The target is an RNA-binding protein from Candidatus Desantisbacteria, possibly a single domain of it.

Target sequence: MARREPEKIGDILKRVVRNLGIDARMREQTLFSIWNEVVGNKIAGHARPSHIRRGRLTVLVENSGYIQEYSFLKKELQRKLNAILDKAIIKEIVFRVG

Starting antibody Fv, numbered sequentially along each chain: VH: EVKLDETGGGLVQPGRPMKLSCVASGFRMRFAKMNWVRQSPEKGLEWVAQITRFVKNYETYYSDSVKGRFTISRDDSKSSVYLQMNNLRAEDMGIYYCTSTYIDLTYWGQGTLVTVSA VL: DVVMTQTPLSLPVSLGDQASISCRSSQSLVDSFGINYLHWYLQKPGQSPKLLIYKASNRASGVPDRFSGSGSGTDFTLKISRVEAEDLGVYFCSQDLQYPHTFGGGTKLEIK

Predicted complex (target, then binder):
């Protein structure tokens, strides 16, 4: 088995995160910056993005009533967020109380 | 309401430069990718250049016919996009449109005429 | 480059007729998520192009429901169910999946 050159610990961690999905920390910061623009101030007051893992965007809502209400919007939100990201990154949106 | 206003067109001699400007209003430009598209009777609509959104680090792309001569840039604080056109040629003549894809919808300005003549 | 071919070049109609415009691309315009990067614009006389249909089948804001887009991959169609005088002009398809972005040659919708 051929030996690899040593890697920095930071580069190893980035490769591991990439292999399990998108870089969740960097993409969360980007999604926070675009969230209010896509959803509007009213929805942003009751729902916030938490993280993306393997194409799944988890969005925390104030209560379970918003899960039912906002589930109607999932496909539209996915389309708009992916449009701003200029790549099809988000494969599904999941709402949870938090 | 979304508006895009191009300025800077006019008559220019071959080999000379010209700079176009486009001012956007009615949306936050940082959430838009911006393009220049030109129209002439000979070639129809022809994409010229794009500058991407902040999420793509404002990367720029050019058609082969303008690469090395034209530079697209943006200043989101002024809601403006620019096209620096150097070494203009007769085939660059046409109406130049600024376009904006804000989120998922594309908007066009009225256009500014560029005439290249000796 | 992706070549966009529109047919017909000219489409004379009577008001109230159905109209159909075809756009064919030299390469597939669908991505791995099934999204087609094919858009339709109308340029009315003396005006700049305006978006009608984006991503093959979605009407832009304010576009009447008599306009519909269909197709996938390399073959796309724009239909107008009942042509009105305000629909006259030149229709363009475009793709933005690949650089350079490219446009069709246009279809002029005109009254007989």
């Amino acid at each position: 088995m051929a030996r690899r050159e040593p890697e920095k610990i930071g580069d190893i961690l980035k490769r591991v995160v990439r292999n399990l999905g998108i870089d969740a920390r960097m993409r969360e910061q980007t999604l926070f910056s675009i969230w209010n623009e896509v959803v509007g101030n009213k929805i942003a007051g009751h729902a916030r993005p938490s993280h993306i893992r393997r194409g799944r965007l988890t969005v925390l809502v104030e209560n379970s009533g918003y899960i039912q209400e906002y589930s109607f919007l999932k496909k539209e939100l996915q389309r708009k967020l992916n449009a701003i990201l200029d790549k099809a990154i988000i494969k599904e949106i999941v709402f949870r109380v938090g | 309401e979304v508006k895009l206003d191009e300025t800077g067109g006019g008559l220019v001699q071959p080999g000379r430069p010209m700079k176009l400007s486009c001012v956007a209003s009615g949306f936050r430009m940082r959430f838009a990718k911006m393009n220049w598209v030109r129209q002439s009777p000979e070639k129809g609509l022809e994409w010229v250049a794009q500058i991407t959104r902040f999420v793509k680090n404002y990367e720029t792309y050019y058609s082969d016919s303008v690469k090395g001569r034209f530079t697209i840039s943006r200043d989101d604080s002024k809601s403006s996009v620019y096209l620096q056109m150097n070494n203009l040629r007769a085939e660059d003549m046409g109406i130049y449109y600024c376009t904006s894809t804000y989120i998922d919808l594309t908007y066009w300005g009225q256009g500014t005429l560029v005439t290249v003549s000796a | 480059d992706v070549v966009m071919t529109q047919t017909p070049l000219s489409l004379p109609v009577s008001l109230g007729d159905q109209a159909s415009i075809s756009c064919r691309s030299s390469q597939s315009l669908v991505d791995s998520f099934g999204i087609n990067y094919l858009h339709w614009y109308l340029q009315k006389p003396g005006q700049s192009p305006k978006l009608l249909i984006y991503k093959a089948s979605n009407r832009a804001s304010g576009v009447p429901d008599r306009f519909s887009g269909s197709g996938s991959g390399t073959d796309f169609t724009l239909k107008i169910s009942r042509v009105e005088a305000e629909d006259l002009g030149v229709y363009f398809c475009s793709q933005d999946l690949q650089y350079p972005h490219t446009f069709g040659g246009g279809t002029k919708l005109e009254i007989k």

All structures and outcomes here are model predictions, untested by experiment.

## Design 1

With heavy-chain p.Lys56Phe and light-chain p.Phe33Tyr and p.Ile35Thr, binding drops sharply, per model. In the starting template, heavy-chain Lys56 (CDR-H2) rests against target Asp86, light-chain Phe33 (CDR-L1) meets target Ala88 and Lys91, and light-chain Ile35 has no stable contact. The mutant cannot be placed reliably, so no single swap can be blamed yet.

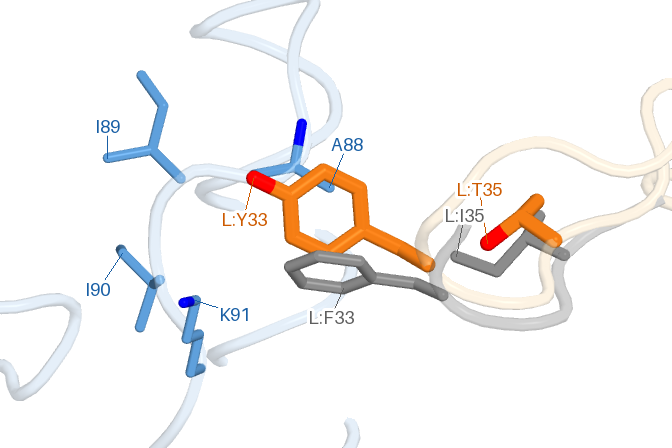
Light-chain p.Phe33Tyr and p.Ile35Thr near target Ala88, Ile89, Ile90 and Lys91, with old side chains gray, new ones orange and target residues blue. In every panel, a dashed line is a polar contact in that particular model; only those that persist from model to model count as bonds in the text.

## Design 2

The light-chain p.Tyr54Gln mutant should bind more avidly than the template, and replaces it. This framework tyrosine only grazes target Arg79, and glutamine makes no lasting contact. Heavy-chain Phe31 also loses touch with target Ile84, so the contacts do not explain the gain.

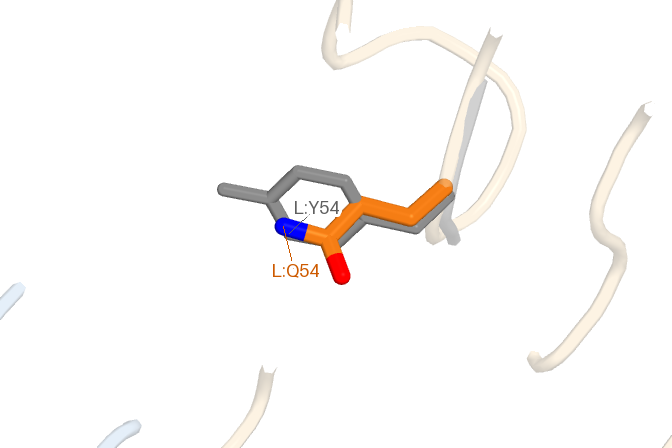
Light-chain p.Tyr54Gln, with no target residue near enough to draw.

## Design 3

Next come heavy-chain p.Arg28Pro, p.Arg53Asn and p.Tyr102Phe. Predicted affinity: much worse. In the template, heavy-chain Arg28 (CDR-H1) forms a salt bridge with target Glu37, and Tyr102 (CDR-H3) hydrogen-bonds to the same residue. Heavy-chain Arg53 (CDR-H2) bonds to the backbone of target Ala83 and lies against Ile84. No dependable complex emerges. Neither proline nor phenylalanine can donate a hydrogen bond, so leaving Glu37 without these partners is a plausible cause.

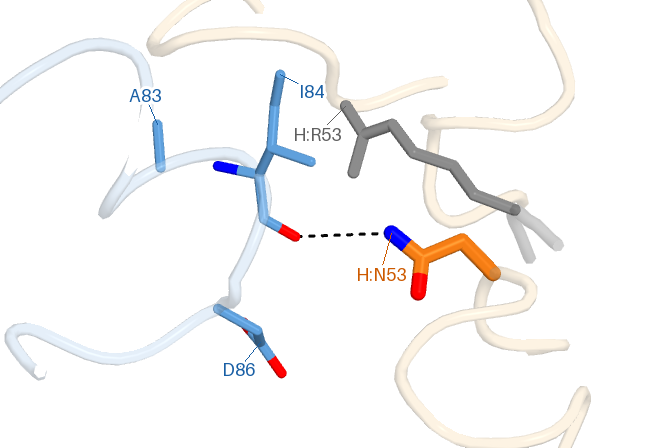
Heavy-chain p.Arg53Asn beside target Ala83, Ile84 and Asp86.

## Design 4

With heavy-chain p.Asn57Ser and p.Tyr102Asn, modelled binding falls steeply. Heavy-chain Asn57 has no steady partner, whereas Tyr102 both leans on target Glu37 and hydrogen-bonds to it. The mutant's placement is uncertain, but suspicion falls on position 102, where asparagine may be too short to reach.

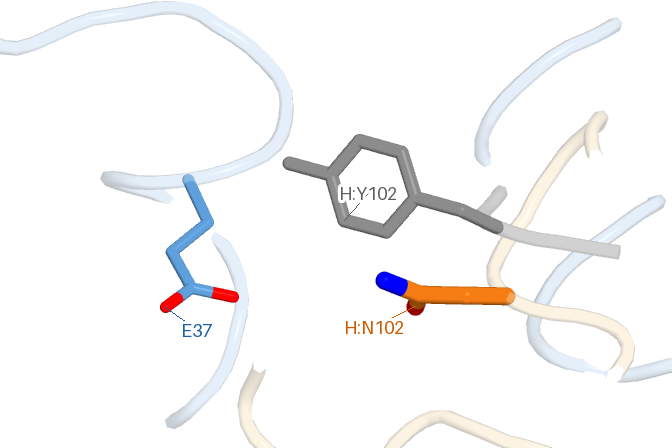
Heavy-chain p.Tyr102Asn near target Glu37.

## Design 5

The heavy-chain p.Arg28Thr and p.Lys56Phe mutant should bind less avidly than the template. Heavy-chain Thr28 keeps hold of target Glu37, trading the salt bridge for a hydrogen bond. Heavy-chain Phe56 touches target Arg18 and Leu85 as well as Asp86. The antibody shifts, heavy-chain Phe31 regains target Ile84, and heavy-chain Arg53 forms a salt bridge with Asp86. These extra contacts bring no net benefit, and the template stays.

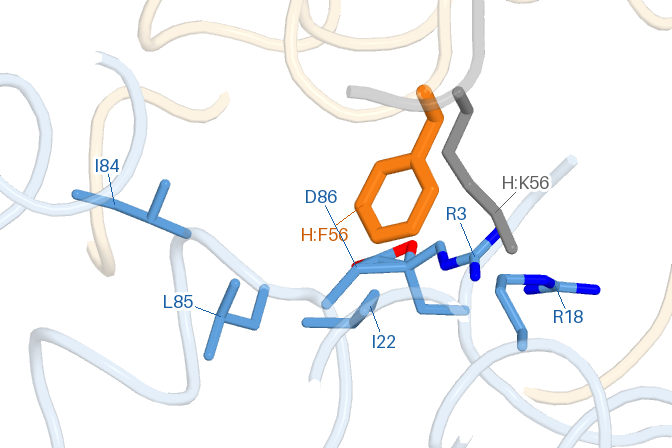
Heavy-chain p.Lys56Phe among target Arg18, Ile22, Ile84, Leu85 and Asp86.

## Design 6

This design combines heavy-chain p.Asn57Tyr and p.Asp104Lys with light-chain p.Gln98Met. Expected affinity: far lower. Of the replaced residues, only heavy-chain Asp104 (CDR-H3) engages the target, through a salt bridge to Arg79. Lysine would set positive against positive there. Repulsion is a reasonable inference, though the swaps come together and the model finds no trustworthy arrangement.

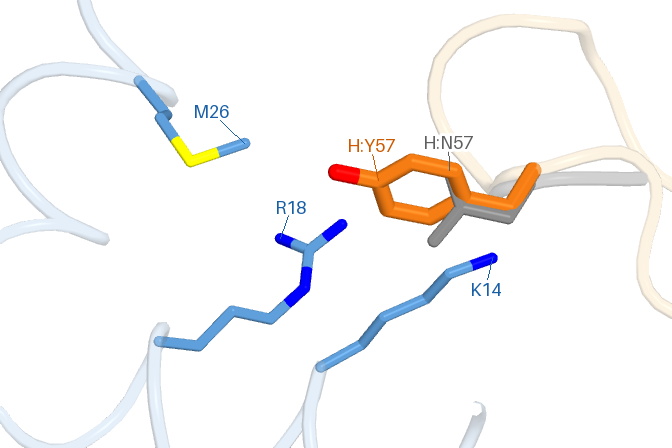
Heavy-chain p.Asn57Tyr near target Lys14, Arg18 and Met26.

## Design 7

With heavy-chain p.Lys56Phe and light-chain p.Phe33Tyr, binding again plunges, per model. The template's heavy-chain Lys56 touches target Asp86, and its light-chain Phe33 lies across target Ala88, Ile90 and Lys91. The mutant has no well-defined position, which shows that the Ile35 swap of design 1 is not needed for such a loss.

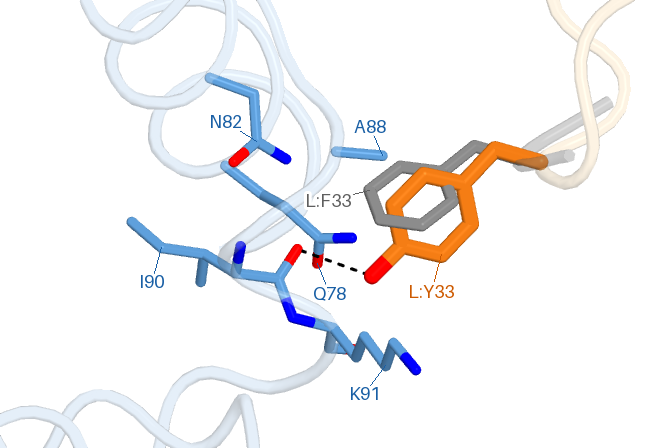
Light-chain p.Phe33Tyr beside target Gln78, Asn82, Ala88, Ile90 and Lys91.

## Design 8

The light-chain p.Phe33Tyr mutant should bind far less avidly than the template. A single added hydroxyl is enough to leave the complex unresolved. Phenylalanine sits on a largely nonpolar loop patch of target Ala88, Ile90 and Lys91, where a hydroxyl may be crowded or buried without a partner. This swap could by itself account for designs 1 and 7.

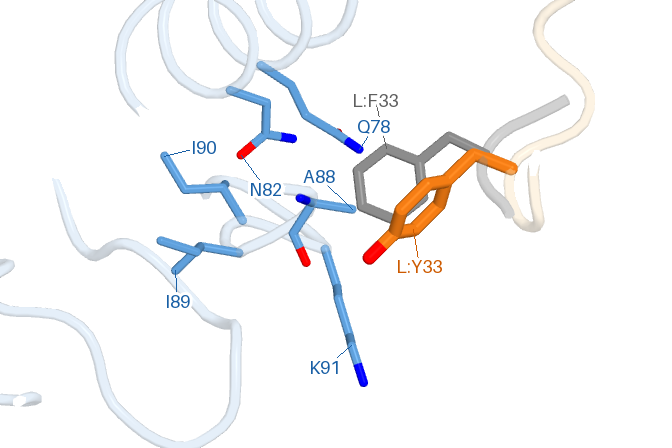
Light-chain p.Phe33Tyr near target Gln78, Asn82, Ala88, Ile89, Ile90 and Lys91.

## Design 9

Heavy-chain p.Arg28Thr is now paired with p.Arg53Asn. Predicted affinity: improved, making this the template. Heavy-chain Thr28 again hydrogen-bonds to target Glu37, so a salt bridge there appears dispensable. Heavy-chain Asn53 bonds to the backbone of target Ile84, where arginine uses that of Ala83, and heavy-chain Phe31 recovers its contact with Ile84. Short, neutral donors may suit this arginine- and lysine-rich target better than long positive chains, though neither swap is isolated.

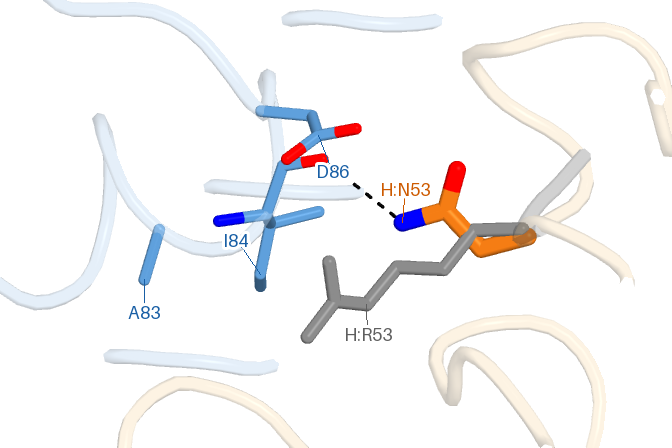
Heavy-chain p.Arg53Asn next to target Ala83, Ile84 and Asp86.

## Design 10

With heavy-chain p.Lys56Phe alone, computed binding drops heavily. Lysine touches target Asp86 but also lies near the like charge of target Lys87. Phenylalanine removes that charge and spreads over target Arg18, Ile22, Leu85 and Asp86. However, heavy-chain Asn53 loses its backbone bond to Ile84, and heavy-chain Val55 leaves Leu85. The ring seems to gain its contacts at its neighbours' expense, and it may also be behind the loss in design 5.

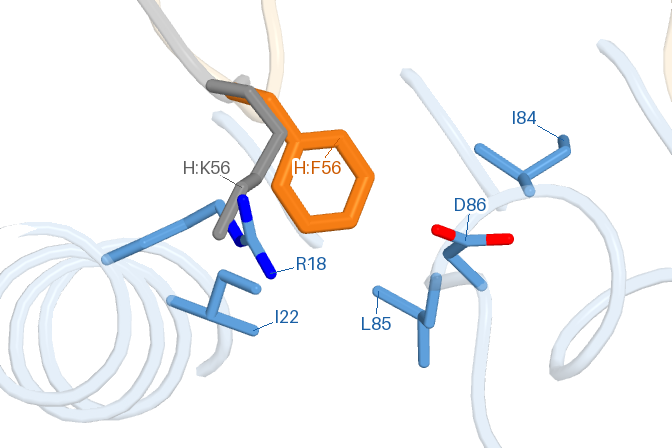
Heavy-chain p.Lys56Phe with target Arg18, Ile22, Ile84, Leu85 and Asp86.

## Design 11

The heavy-chain p.Tyr102Asn mutant should bind much less avidly than the template. Without tyrosine's ring and hydroxyl against target Glu37, the model cannot settle on a binding mode. This isolates the suspect from design 4: polarity is apparently insufficient without reach and a surface to lean on.

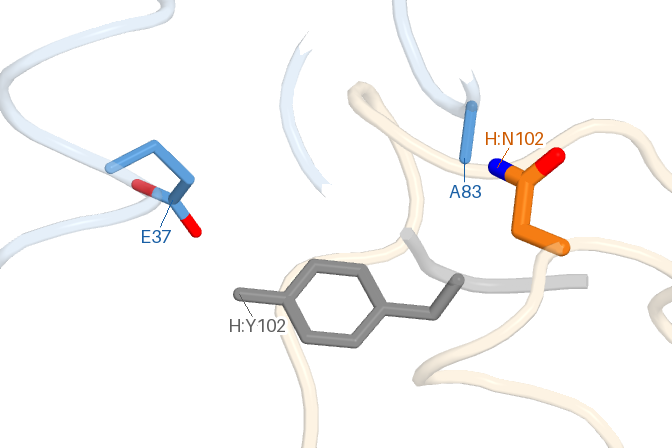
Heavy-chain p.Tyr102Asn near target Glu37 and Ala83.

## Design 12

Here heavy-chain p.Asp104Glu joins light-chain p.Phe33Leu and p.Gln54Tyr. Modelled affinity: improved, and all three swaps enter the template. Heavy-chain Glu104 preserves the salt bridge to target Arg79, and its longer chain also rests against Arg79 and Lys80. Light-chain Leu33 keeps target Ala88 and Lys91 while releasing Ile90, so this patch seems to need no aromatic ring. Light-chain Tyr54, reversing design 2, only brushes Arg79. The antibody shifts, and light-chain Ile35 now meets Arg79 too. Closer packing around that arginine may explain the gain, but no swap can be credited alone.

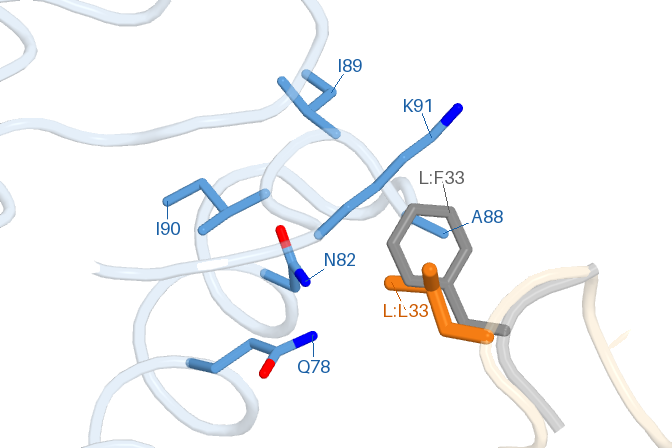
Light-chain p.Phe33Leu near target Gln78, Asn82, Ala88, Ile89, Ile90 and Lys91.

## Design 13

With heavy-chain p.Lys33Tyr and p.Tyr102Trp and light-chain p.Tyr54Asp, binding falls a long way, per model. Heavy-chain Lys33 (CDR-H1) supplies a salt bridge to target Asp86 that tyrosine cannot make. Tryptophan is bulkier than heavy-chain Tyr102 and holds its donor differently, which may not suit target Glu37. Light-chain Tyr54 has only a marginal contact to lose. With no reliable structure, the causes cannot be separated.

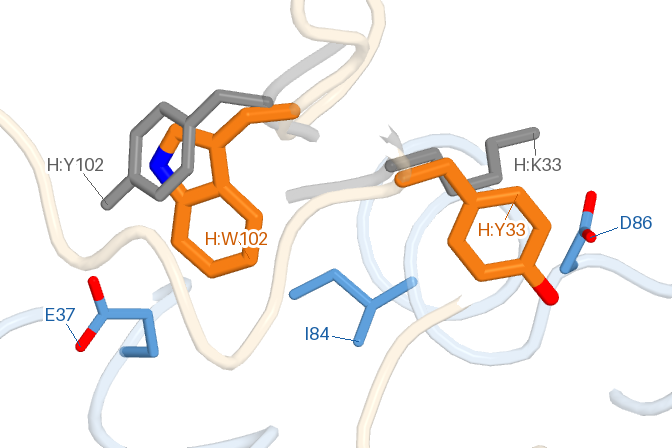
Heavy-chain p.Tyr102Trp and p.Lys33Tyr near target Glu37, Ile84 and Asp86.

## Design 14

The mutant with heavy-chain p.Arg30Lys and p.Glu104Phe and light-chain p.Asp31Asn should bind far less avidly than the template. Heavy-chain residue 30 skims target Ser33 either way, and light-chain residue 31 loses a faint contact with target Ala88. Heavy-chain Phe104 covers target Arg79, Lys80 and Ala83 but forfeits the salt bridge. As the antibody shifts, heavy-chain Thr28 and Tyr102 stop packing against target Glu37, and light-chain Leu33 leaves target Lys91. Together with design 6, this suggests that position 104 needs its negative charge.

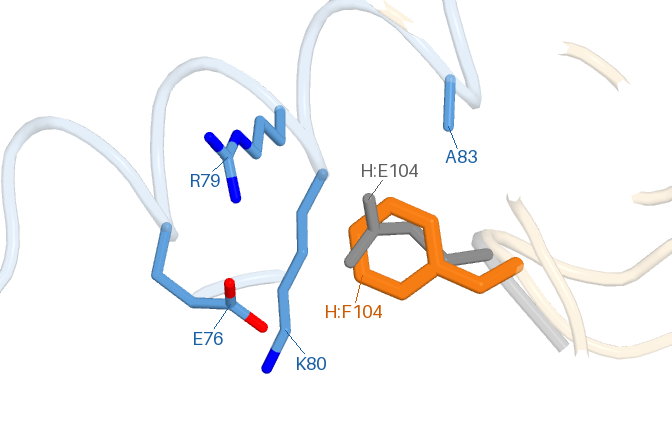
Heavy-chain p.Glu104Phe beside target Glu76, Arg79, Lys80 and Ala83.

## Design 15

The swaps are heavy-chain p.Phe31Tyr, p.Val55Ile and p.Tyr102Ile. Predicted affinity: greatly reduced. Heavy-chain Tyr31 keeps target Ile34, Glu37 and Ile84 but loses Ser33. Heavy-chain residue 55 moves from target Ile34 and Leu85 to Thr30 and Ile84, while heavy-chain Phe54 loses Thr30. Heavy-chain Ile102 makes no steady contact, and Thr28 also lets go of Glu37. The loss of hydrogen bonding to Glu37 is a likely contributor, although these swaps are not separated.

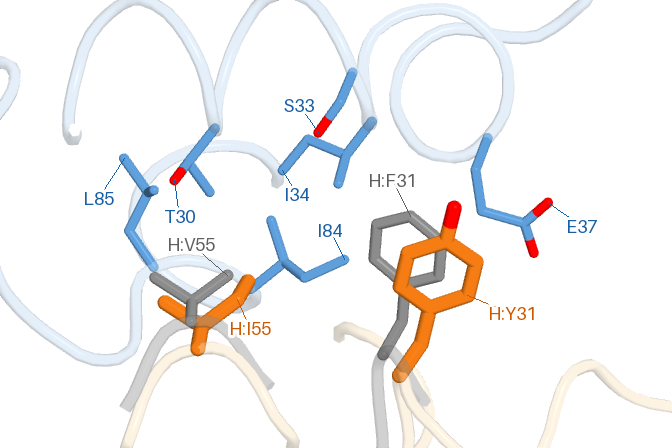
Heavy-chain p.Phe31Tyr and p.Val55Ile among target Thr30, Ser33, Ile34, Glu37, Ile84 and Leu85.

## What the target asks of a binder

Design 12 is the best overall, with a confidently modelled interface and far stronger predicted binding than the start. It carries heavy-chain p.Arg28Thr, p.Arg53Asn and p.Asp104Glu and light-chain p.Phe33Leu.

Final sequence: VH: EVKLDETGGGLVQPGRPMKLSCVASGFTMRFAKMNWVRQSPEKGLEWVAQITNFVKNYETYYSDSVKGRFTISRDDSKSSVYLQMNNLRAEDMGIYYCTSTYIELTYWGQGTLVTVSA VL: DVVMTQTPLSLPVSLGDQASISCRSSQSLVDSLGINYLHWYLQKPGQSPKLLIYKASNRASGVPDRFSGSGSGTDFTLKISRVEAEDLGVYFCSQDLQYPHTFGGGTKLEIK

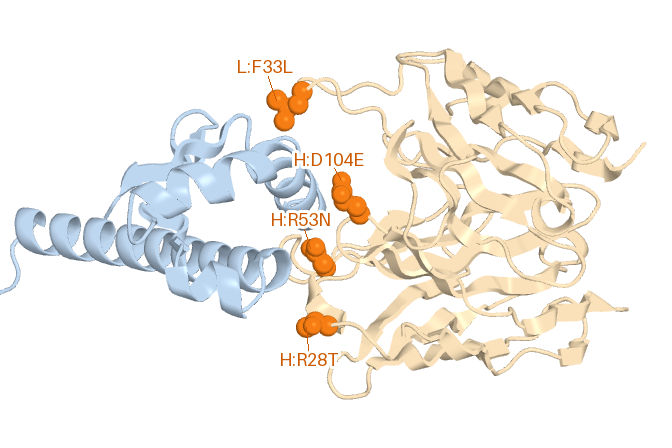
The whole final complex, with the target pale blue, the binder pale orange and side chains that differ from the start as orange spheres.

The predictions favor polar partners for three charged target residues. Helical Glu37 takes hydrogen bonds from heavy-chain Thr28 and Tyr102, helical Arg79 pairs with an acid at heavy-chain 104, and loop Asp86 pairs with heavy-chain Lys33, with Lys56 alongside. Heavy-chain Asn53 adds a bond to the backbone of target Ile84.

Around these, the model favors nonpolar side chains. Heavy-chain Phe31, Phe54, Val55 and Ile103 cover the helical surface of target Thr30, Ile34, Lys80, Ile84 and Leu85, though their individual contributions are untested. Leucine or phenylalanine at light-chain 33 suits target Ala88 and Lys91.

The clearest swaps to avoid, each predicted to be very costly alone, are light-chain p.Phe33Tyr and heavy-chain p.Lys56Phe and p.Tyr102Asn. Every other design that replaces heavy-chain Tyr102, or removes the charge pairing at heavy-chain 33 or 104, also fares far worse, though always alongside other swaps. The predictions favor preserving these polar anchors over adding bulky rings for extra contact.